Side-chain changes in a nanobody designed against a DUF4332 protein

The starting design is a 113-residue nanobody that sits on the C-terminal end of its target, a DUF4332 domain-containing protein from Bacteroidota, possibly one domain of a longer chain. All structures and binding effects here come from computation, and none has been measured.

Target: MTGKTTIQEVLLFPQMKPENVQKKDSAERYTEIGVPTEWVEPLQKLGYDMVDKLKGLNPNKLHQDLCGYNKKNKLGLANPTKEMVEQWCLDPWD

Starting nanobody: DVQLQASGGGSVQAGGSLRLSCVASQNILKFLNTGWYRQVPGSQRERVALIGIALTRYAGSVEGRFTISRDNAKNSIYLQMNNLKPEDSAVYYCRARRLNSYWGQGTQVTVSS

Predicted complex (target, then binder):
Amino acid sequence: MTGKTTIQEVLLFPQMKPENVQKKDSAERYTEIGVPTEWVEPLQKLGYDMVDKLKGLNPNKLHQDLCGYNKKNKLGLANPTKEMVEQWCLDPWD
Amino acid sequence: DVQLQASGGGSVQAGGSLRLSCVASQNILKFLNTGWYRQVPGSQRERVALIGIALTRYAGSVEGRFTISRDNAKNSIYLQMNNLKPEDSAVYYCRARRLNSYWGQGTQVTVSS
């Protein structure tokens, strides 16, 4: 999929949308491209609150930033590999 | 240089199953992803399935019917195709990607009504 929410309103039960002032992608959007669930919130706190913001980044720089964030904040997470981060930064179909 | 050899195609009736195999000449773990694409003559090559380091993706038209898998010891990827439909008929190509893409030669799948 997946991934898309929803619709527009109709009718008896209008669909609720997130506030358009500050949007962030759902966790599913991140796990669909191979981001571990526990890294979704850190990525968003680092400013990557939409999956598309990961595309085209320098993966070595992002990897260093994530490992540093993990250590600085004592999160205790497994660091992603450089290869995993490379995968997040490109369109997997290209 | 990387060589990919696809096999396992054939003719089946609608509703049938086939399993495609693709063997790589190098360790497939060195690629960010590997996958399957297909092409009908006169059309562009279209996406089917891919398997990466921590992700698996399918084209919407095959999701639920096709399963991609990887056997690292055999340096191979597979595409299990169930509930085949005539519109799945095509030449299927495997691909391995890092910065560059490497393609196999393809294997024909023909699904008759």

Numbering runs sequentially along each chain and follows no antibody scheme. The target presents an acidic helix, then a tail running from L90 to D94. On the helix, binder L32 (CDR1) and I53 (CDR2) lie against target E83, and binder R98 (CDR3) forms a salt bridge with target E86. The tail's W93 is surrounded by the binder's framework residues Y37 and R47 and CDR2 residues L50 and R57, while binder N33, Y37, R95 and R97 hydrogen-bond to the tail's backbone. Binder A54 and L55 reach a neighbouring patch at target I33 and G34.

Each round makes substitutions in the binder and is compared with the baseline, the best design so far.

Round 1 tries L50A with R97M, and predicted binding is reduced. L50 rests on target P92 and W93, and R97 hydrogen-bonds to the backbone of target D91 and D94. The variant cannot be placed reliably, but alanine offers less surface and methionine cannot donate those bonds, so both may loosen the hold on the tail.

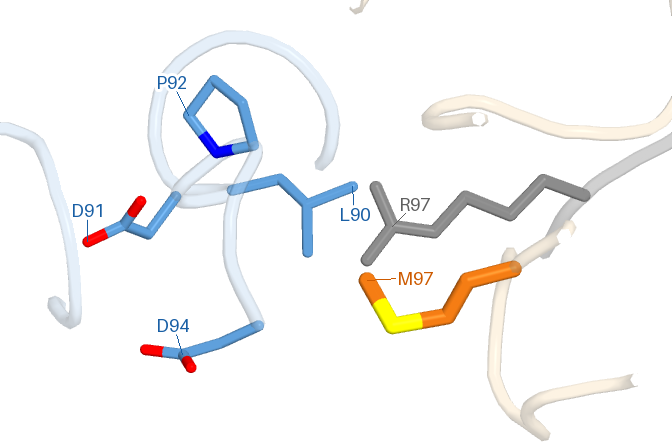
R97M near target L90, D91, P92 and D94, with the old side chain gray, the new one orange and target residues blue. Here and below, any dashes link polar atoms that lie close in one sampled model; only those that persist from model to model count as bonds in the text.

In round 2, N33T with L50I is predicted to be very helpful. Threonine gives up the asparagine's hydrogen bond to target P92 and packs on that residue instead, while isoleucine keeps the contacts with target P92 and W93. Binder R95 and R98 also settle against target D94 and E86, respectively. The more rigid, beta-branched side chains may seat the tail better, though their shares cannot be separated. This becomes the baseline.

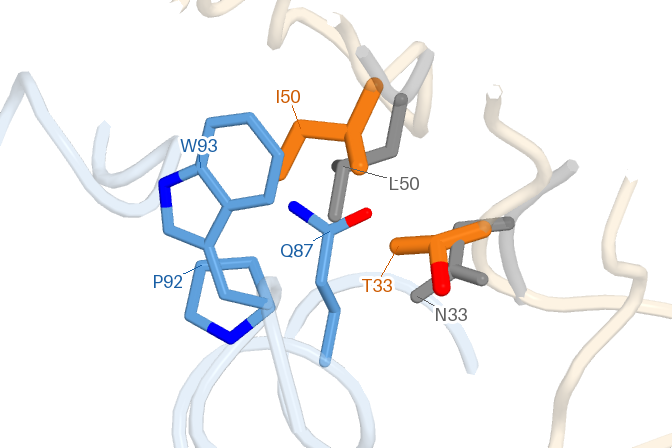
L50I and N33T beside target Q87, P92 and W93.

I53L and R97Q, in round 3, are predicted to be very harmful. I53 lies on target E83 and M84, with its backbone bonded to target Q87, and no dependable pose emerges once it and R97 change. Glutamine's shorter reach and lack of charge may suit the acidic tail poorly.

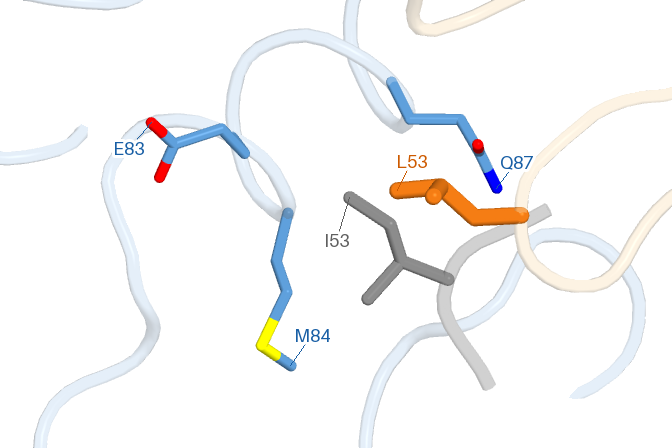
I53L with target E83, M84 and Q87.

Round 4 pairs I53L with A54N, and predicted binding is sharply reduced. The leucine leaves the helix for target G34, and residue 54, which only grazed that glycine, now packs on target E32 and bonds to it backbone to backbone. Binder L32 loses target E83 and E86, and L55 loses target I33. The new contacts apparently do not repay leaving the helix.

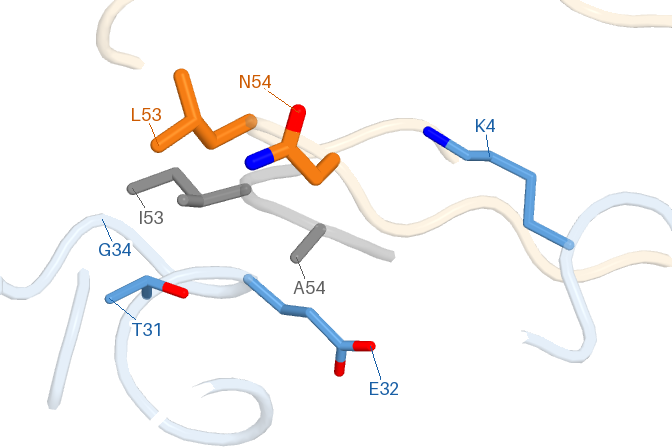
I53L and A54N near target K4, T31, E32 and G34, with the old binder laid onto the new pose.

With L29S and I53L in round 5, predicted binding is reduced. Position 29, in CDR1, has no lasting target contact as either residue. L53 keeps the isoleucine's contacts and adds packing on target Q87, so the contacts do not explain the loss.

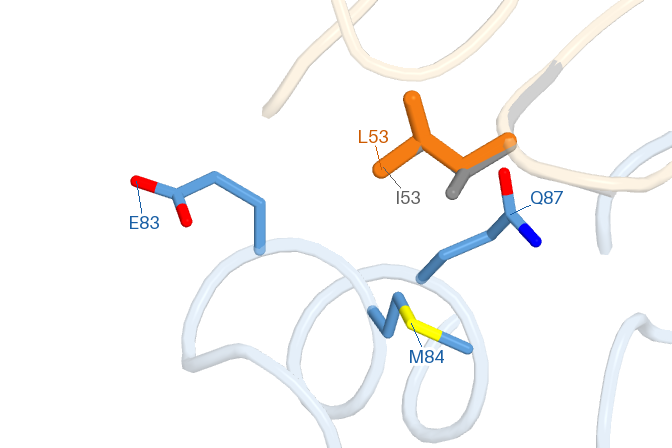
I53L next to target E83, M84 and Q87.

Round 6 brings L32Y and R98Q, which are predicted to be strongly harmful. In the baseline both residues meet target E83 and E86, the leucine by packing and the arginine through salt bridges. The variant's placement is uncertain, but glutamine removes the complementary charge and tyrosine may crowd the helix.

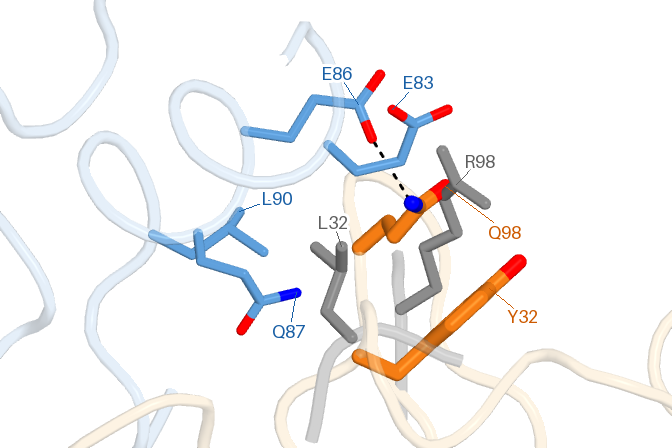
L32Y and R98Q with target E83, E86, Q87 and L90.

For L55F with R95M, in round 7, predicted binding is greatly reduced. Phenylalanine keeps the leucine's contacts with target I33 and P92 and spreads onto target E32, G34 and Q87. Methionine, however, drops R95's bonds to the backbone of target W93 and D94, and binder R57, R97 and R98 each lose contact too. Broader packing does not seem to replace a polar anchor.

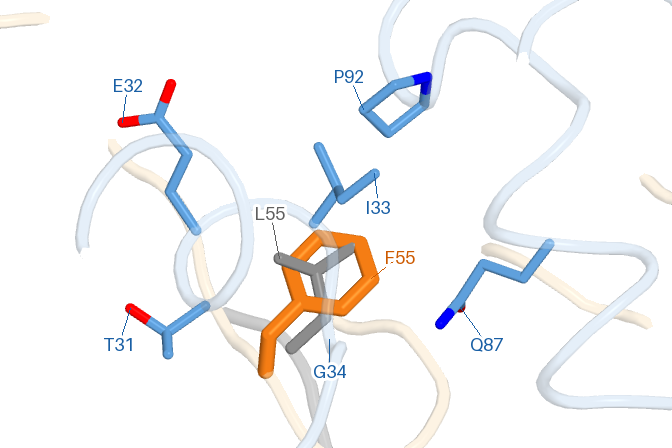
L55F among target T31, E32, I33, G34, Q87 and P92.

The round 8 pair, L32T and L99I, is predicted to be harmful. Threonine only brushes the target glutamates on which leucine packs, and CDR3 position 99 loses its faint touch on target E86. Binder R95 and R98 give up the packing gained in round 2. Threonine is probably too short to cover the helix.

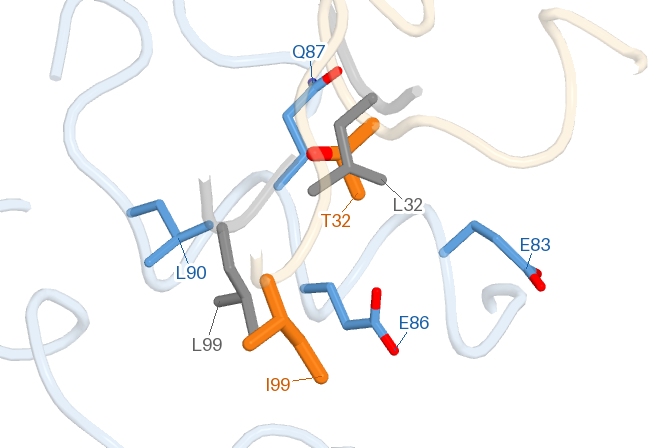
L32T and L99I near target E83, E86, Q87 and L90.

Round 9 tests G52Y with R57K, and predicted binding is much reduced. Where the CDR2 glycine hardly meets target Q87, tyrosine packs on target I33, L90 and P92 and hydrogen-bonds to target K55 and the Q87 backbone. Lysine stays on target W93 and adds P92, but loses the arginine's bond to target E32. Binder L32 and I53 shift off target E83, suggesting that the ring makes room for itself by displacing its neighbours.

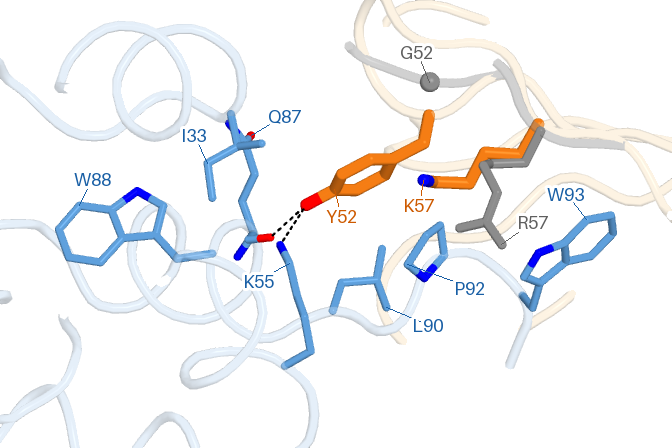
G52Y and R57K with target I33, K55, Q87, W88, L90, P92 and W93, the old binder laid onto the new pose.

T33N and I53V in round 10 are predicted to be very harmful. They alter the residues lying on target P92 and on target E83 and M84, and no convincing pose results. Valine keeps the beta branch but may fall short of the helix, and the cost could equally lie with the asparagine.

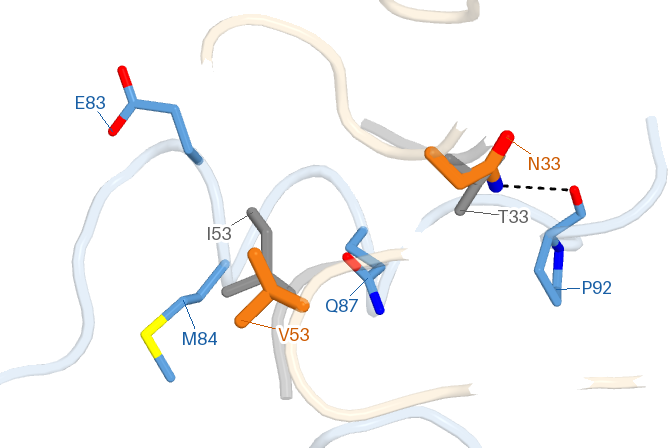
I53V and T33N beside target E83, M84, Q87 and P92.

In round 11, L32S with I50E leaves predicted binding reduced. The nanobody docks differently, with serine at target G56 instead of the helix glutamates. E50 only skims target L90 and W93, where isoleucine packed on P92 and W93. A carboxylate is probably unwelcome against those rings and so near an acidic tail.

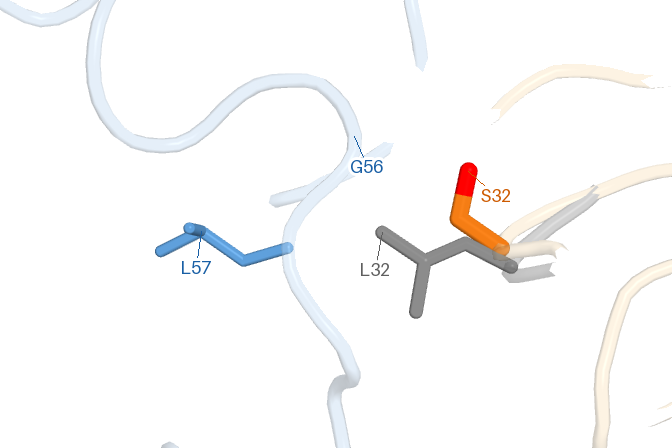
L32S near target G56 and L57, with the old binder laid onto the new pose.

Round 12 introduces I50P and R57L, and predicted binding is markedly reduced. Both still touch target W93, but position 50 loses target P92 and position 57 loses target E32. Binder Y37 and R95 also release the tryptophan. Proline may distort the strand that supports this pocket.

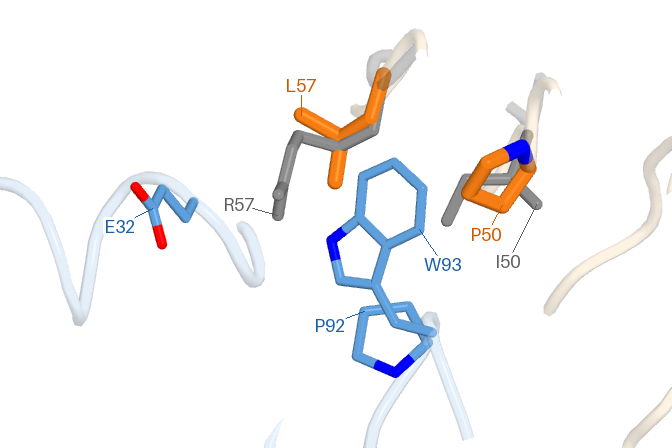
R57L and I50P with target E32, P92 and W93.

Combining L29S and T33N in round 13 is predicted to be harmful. Position 29 remains out of contact. Asparagine trades packing on target P92 for its original backbone hydrogen bond, and binder R95 stops packing on target D94. That bond seems worth less than the fit threonine allows, although the serine may contribute to the loss.

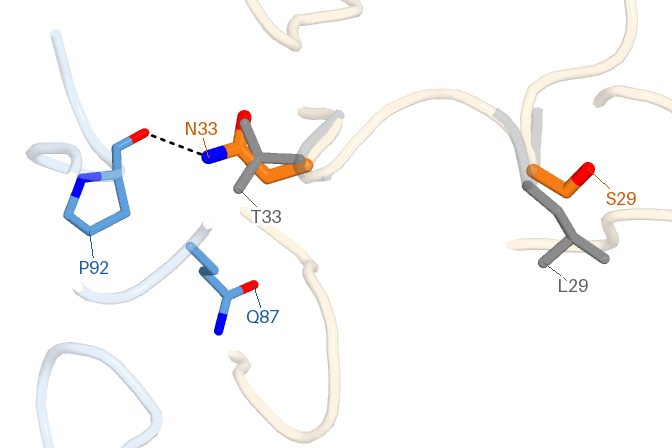
T33N and L29S, shown with target Q87 and P92.

Round 14 makes R95G and R97K, and predicted binding is greatly reduced. Glycine forfeits R95's hold on the tail. Lysine keeps target D94 but loses the packing on target L90 and the bond to target D91, and binder R57 loses its bond to target E32. Arginine's broad guanidinium group can bridge backbone carbonyls, which lysine may struggle to copy.

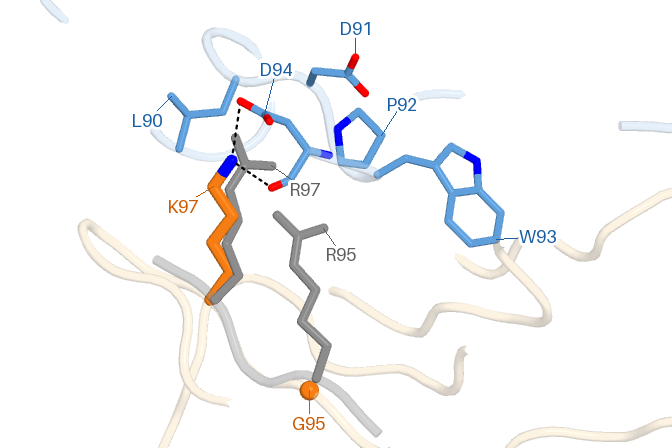
R97K and R95G along target L90, D91, P92, W93 and D94.

I50L with R57K, in round 15, is predicted to be harmful. Leucine touches target P92 and W93 just as isoleucine does, while lysine again swaps target E32 for P92. Binder R95 and R98 lose their packing on target D94 and E86, hinting that small changes around the tryptophan carry through to CDR3.

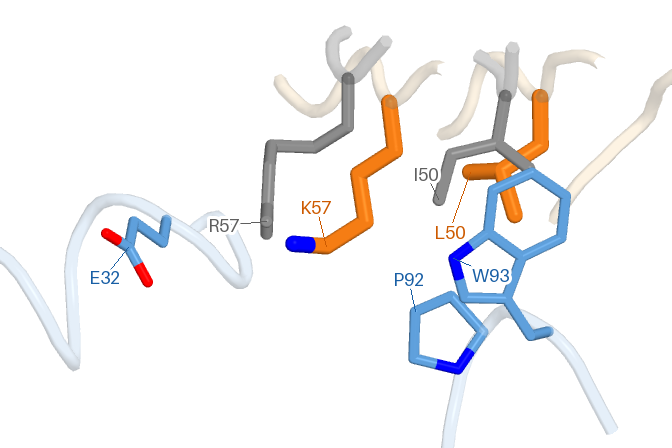
R57K and I50L near target E32, P92 and W93.

With R57D and R98N in round 16, predicted binding is sharply reduced. The arginines engage target E32 and W93 on one side and E83 and E86 on the other, and without them the complex has no trustworthy pose. Removing positive charge and adding negative charge plausibly works against so acidic a surface.

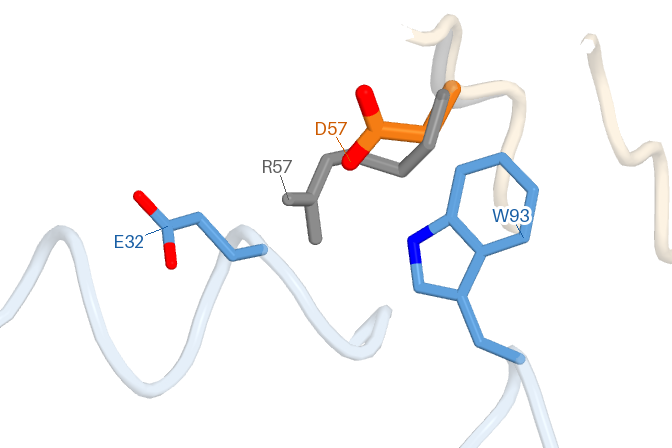
R57D with target E32 and W93, the variant laid onto the earlier design's pose.

Round 17 combines L29S and A54N, and predicted binding is improved. Serine still makes no lasting contact, while asparagine packs on target G34, which alanine only grazed. Binder R57 loses its bond to target E32, and R95 its packing on target D94. The longer side chain may fill space over the glycine, but both substitutions have also appeared in losing pairs, so neither earns sole credit. Both enter the baseline.

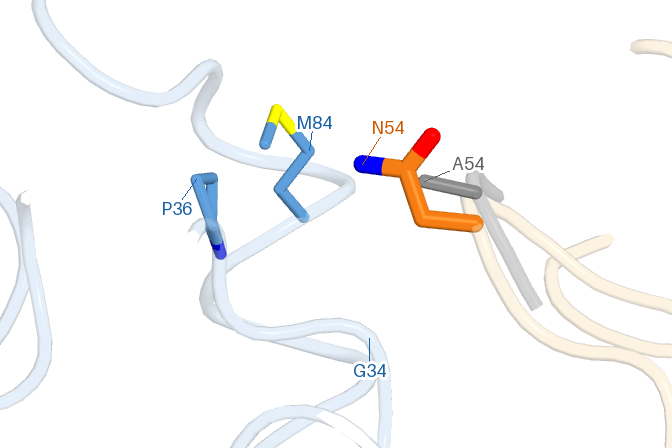
A54N near target G34, P36 and M84.

In round 18, T33N with I50L is predicted to be very harmful. Threonine by now only lightly touches target Q87 and P92, and isoleucine still lies on target P92 and W93. Restoring the starting residues leaves no reliable pose, which supports the value of the round 2 pair.

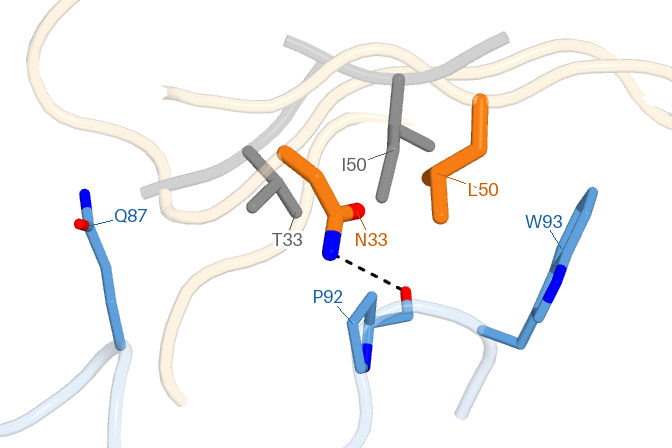
I50L and T33N beside target Q87, P92 and W93.

Round 19 tries R57Y with L99G, and the pair is predicted to be helpful. Tyrosine packs on target W93 as arginine did, and position 99 moves its faint contact from target E86 to L90. Binder R47 takes over the bond to the W93 backbone from Y37 and loses a salt bridge to target D94, while Y37 also stops packing on the tryptophan. An aromatic ring may suit the indole, or glycine may relax CDR3. Both substitutions are kept.

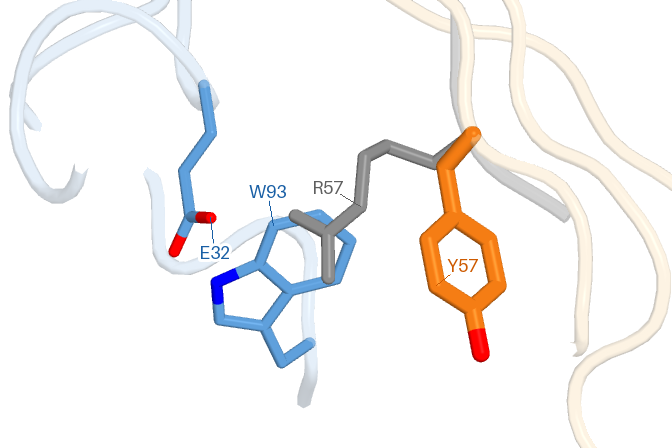
R57Y with target E32 and W93.

The best design overall carries L29S, N33T, L50I, A54N, R57Y and L99G. Its predicted binding is greatly improved over the start, and its interface is modelled with confidence.

Final nanobody: DVQLQASGGGSVQAGGSLRLSCVASQNISKFLTTGWYRQVPGSQRERVAIIGINLTYYAGSVEGRFTISRDNAKNSIYLQMNNLKPEDSAVYYCRARRGNSYWGQGTQVTVSS

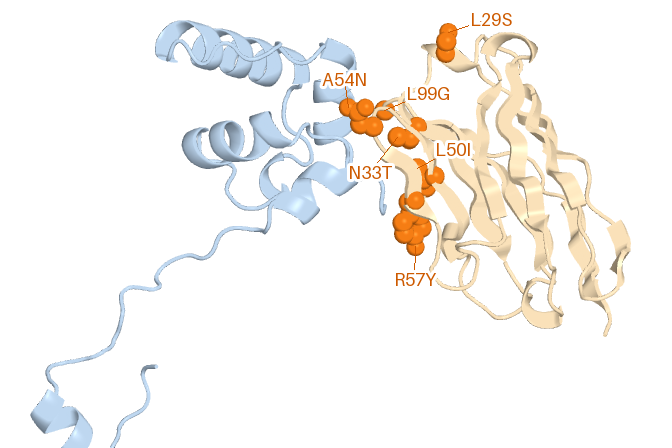
The whole final complex, with the target pale blue, the binder pale orange and the side chains that differ from the start as orange spheres.

The predictions favor a binder that holds the target's acidic helix and its tail together. For the helix, they favor binder L32 and I53 for packing, T33 against target Q87, and a positive R98 for target E83 and E86. For the tail, they favor I50, Y57 and R47 around target W93, with R97 and R95 donating hydrogen bonds to the backbone of target D91 and D94. Binder N54 and L55 cover the edge at target G34 and I33.

Because substitutions always come in pairs, these single-position preferences are inferences. The predictions argue against replacing the CDR3 arginines, putting acidic residues at binder 50 or 57, changing the size of L32, or exchanging the beta-branched T33, I50 and I53, even for close relatives. Large rings at binder 52 or 55 add contacts but appear only in pairs with much lower predicted binding, so a close fit that preserves the hold on helix and tail looks more valuable than extra surface.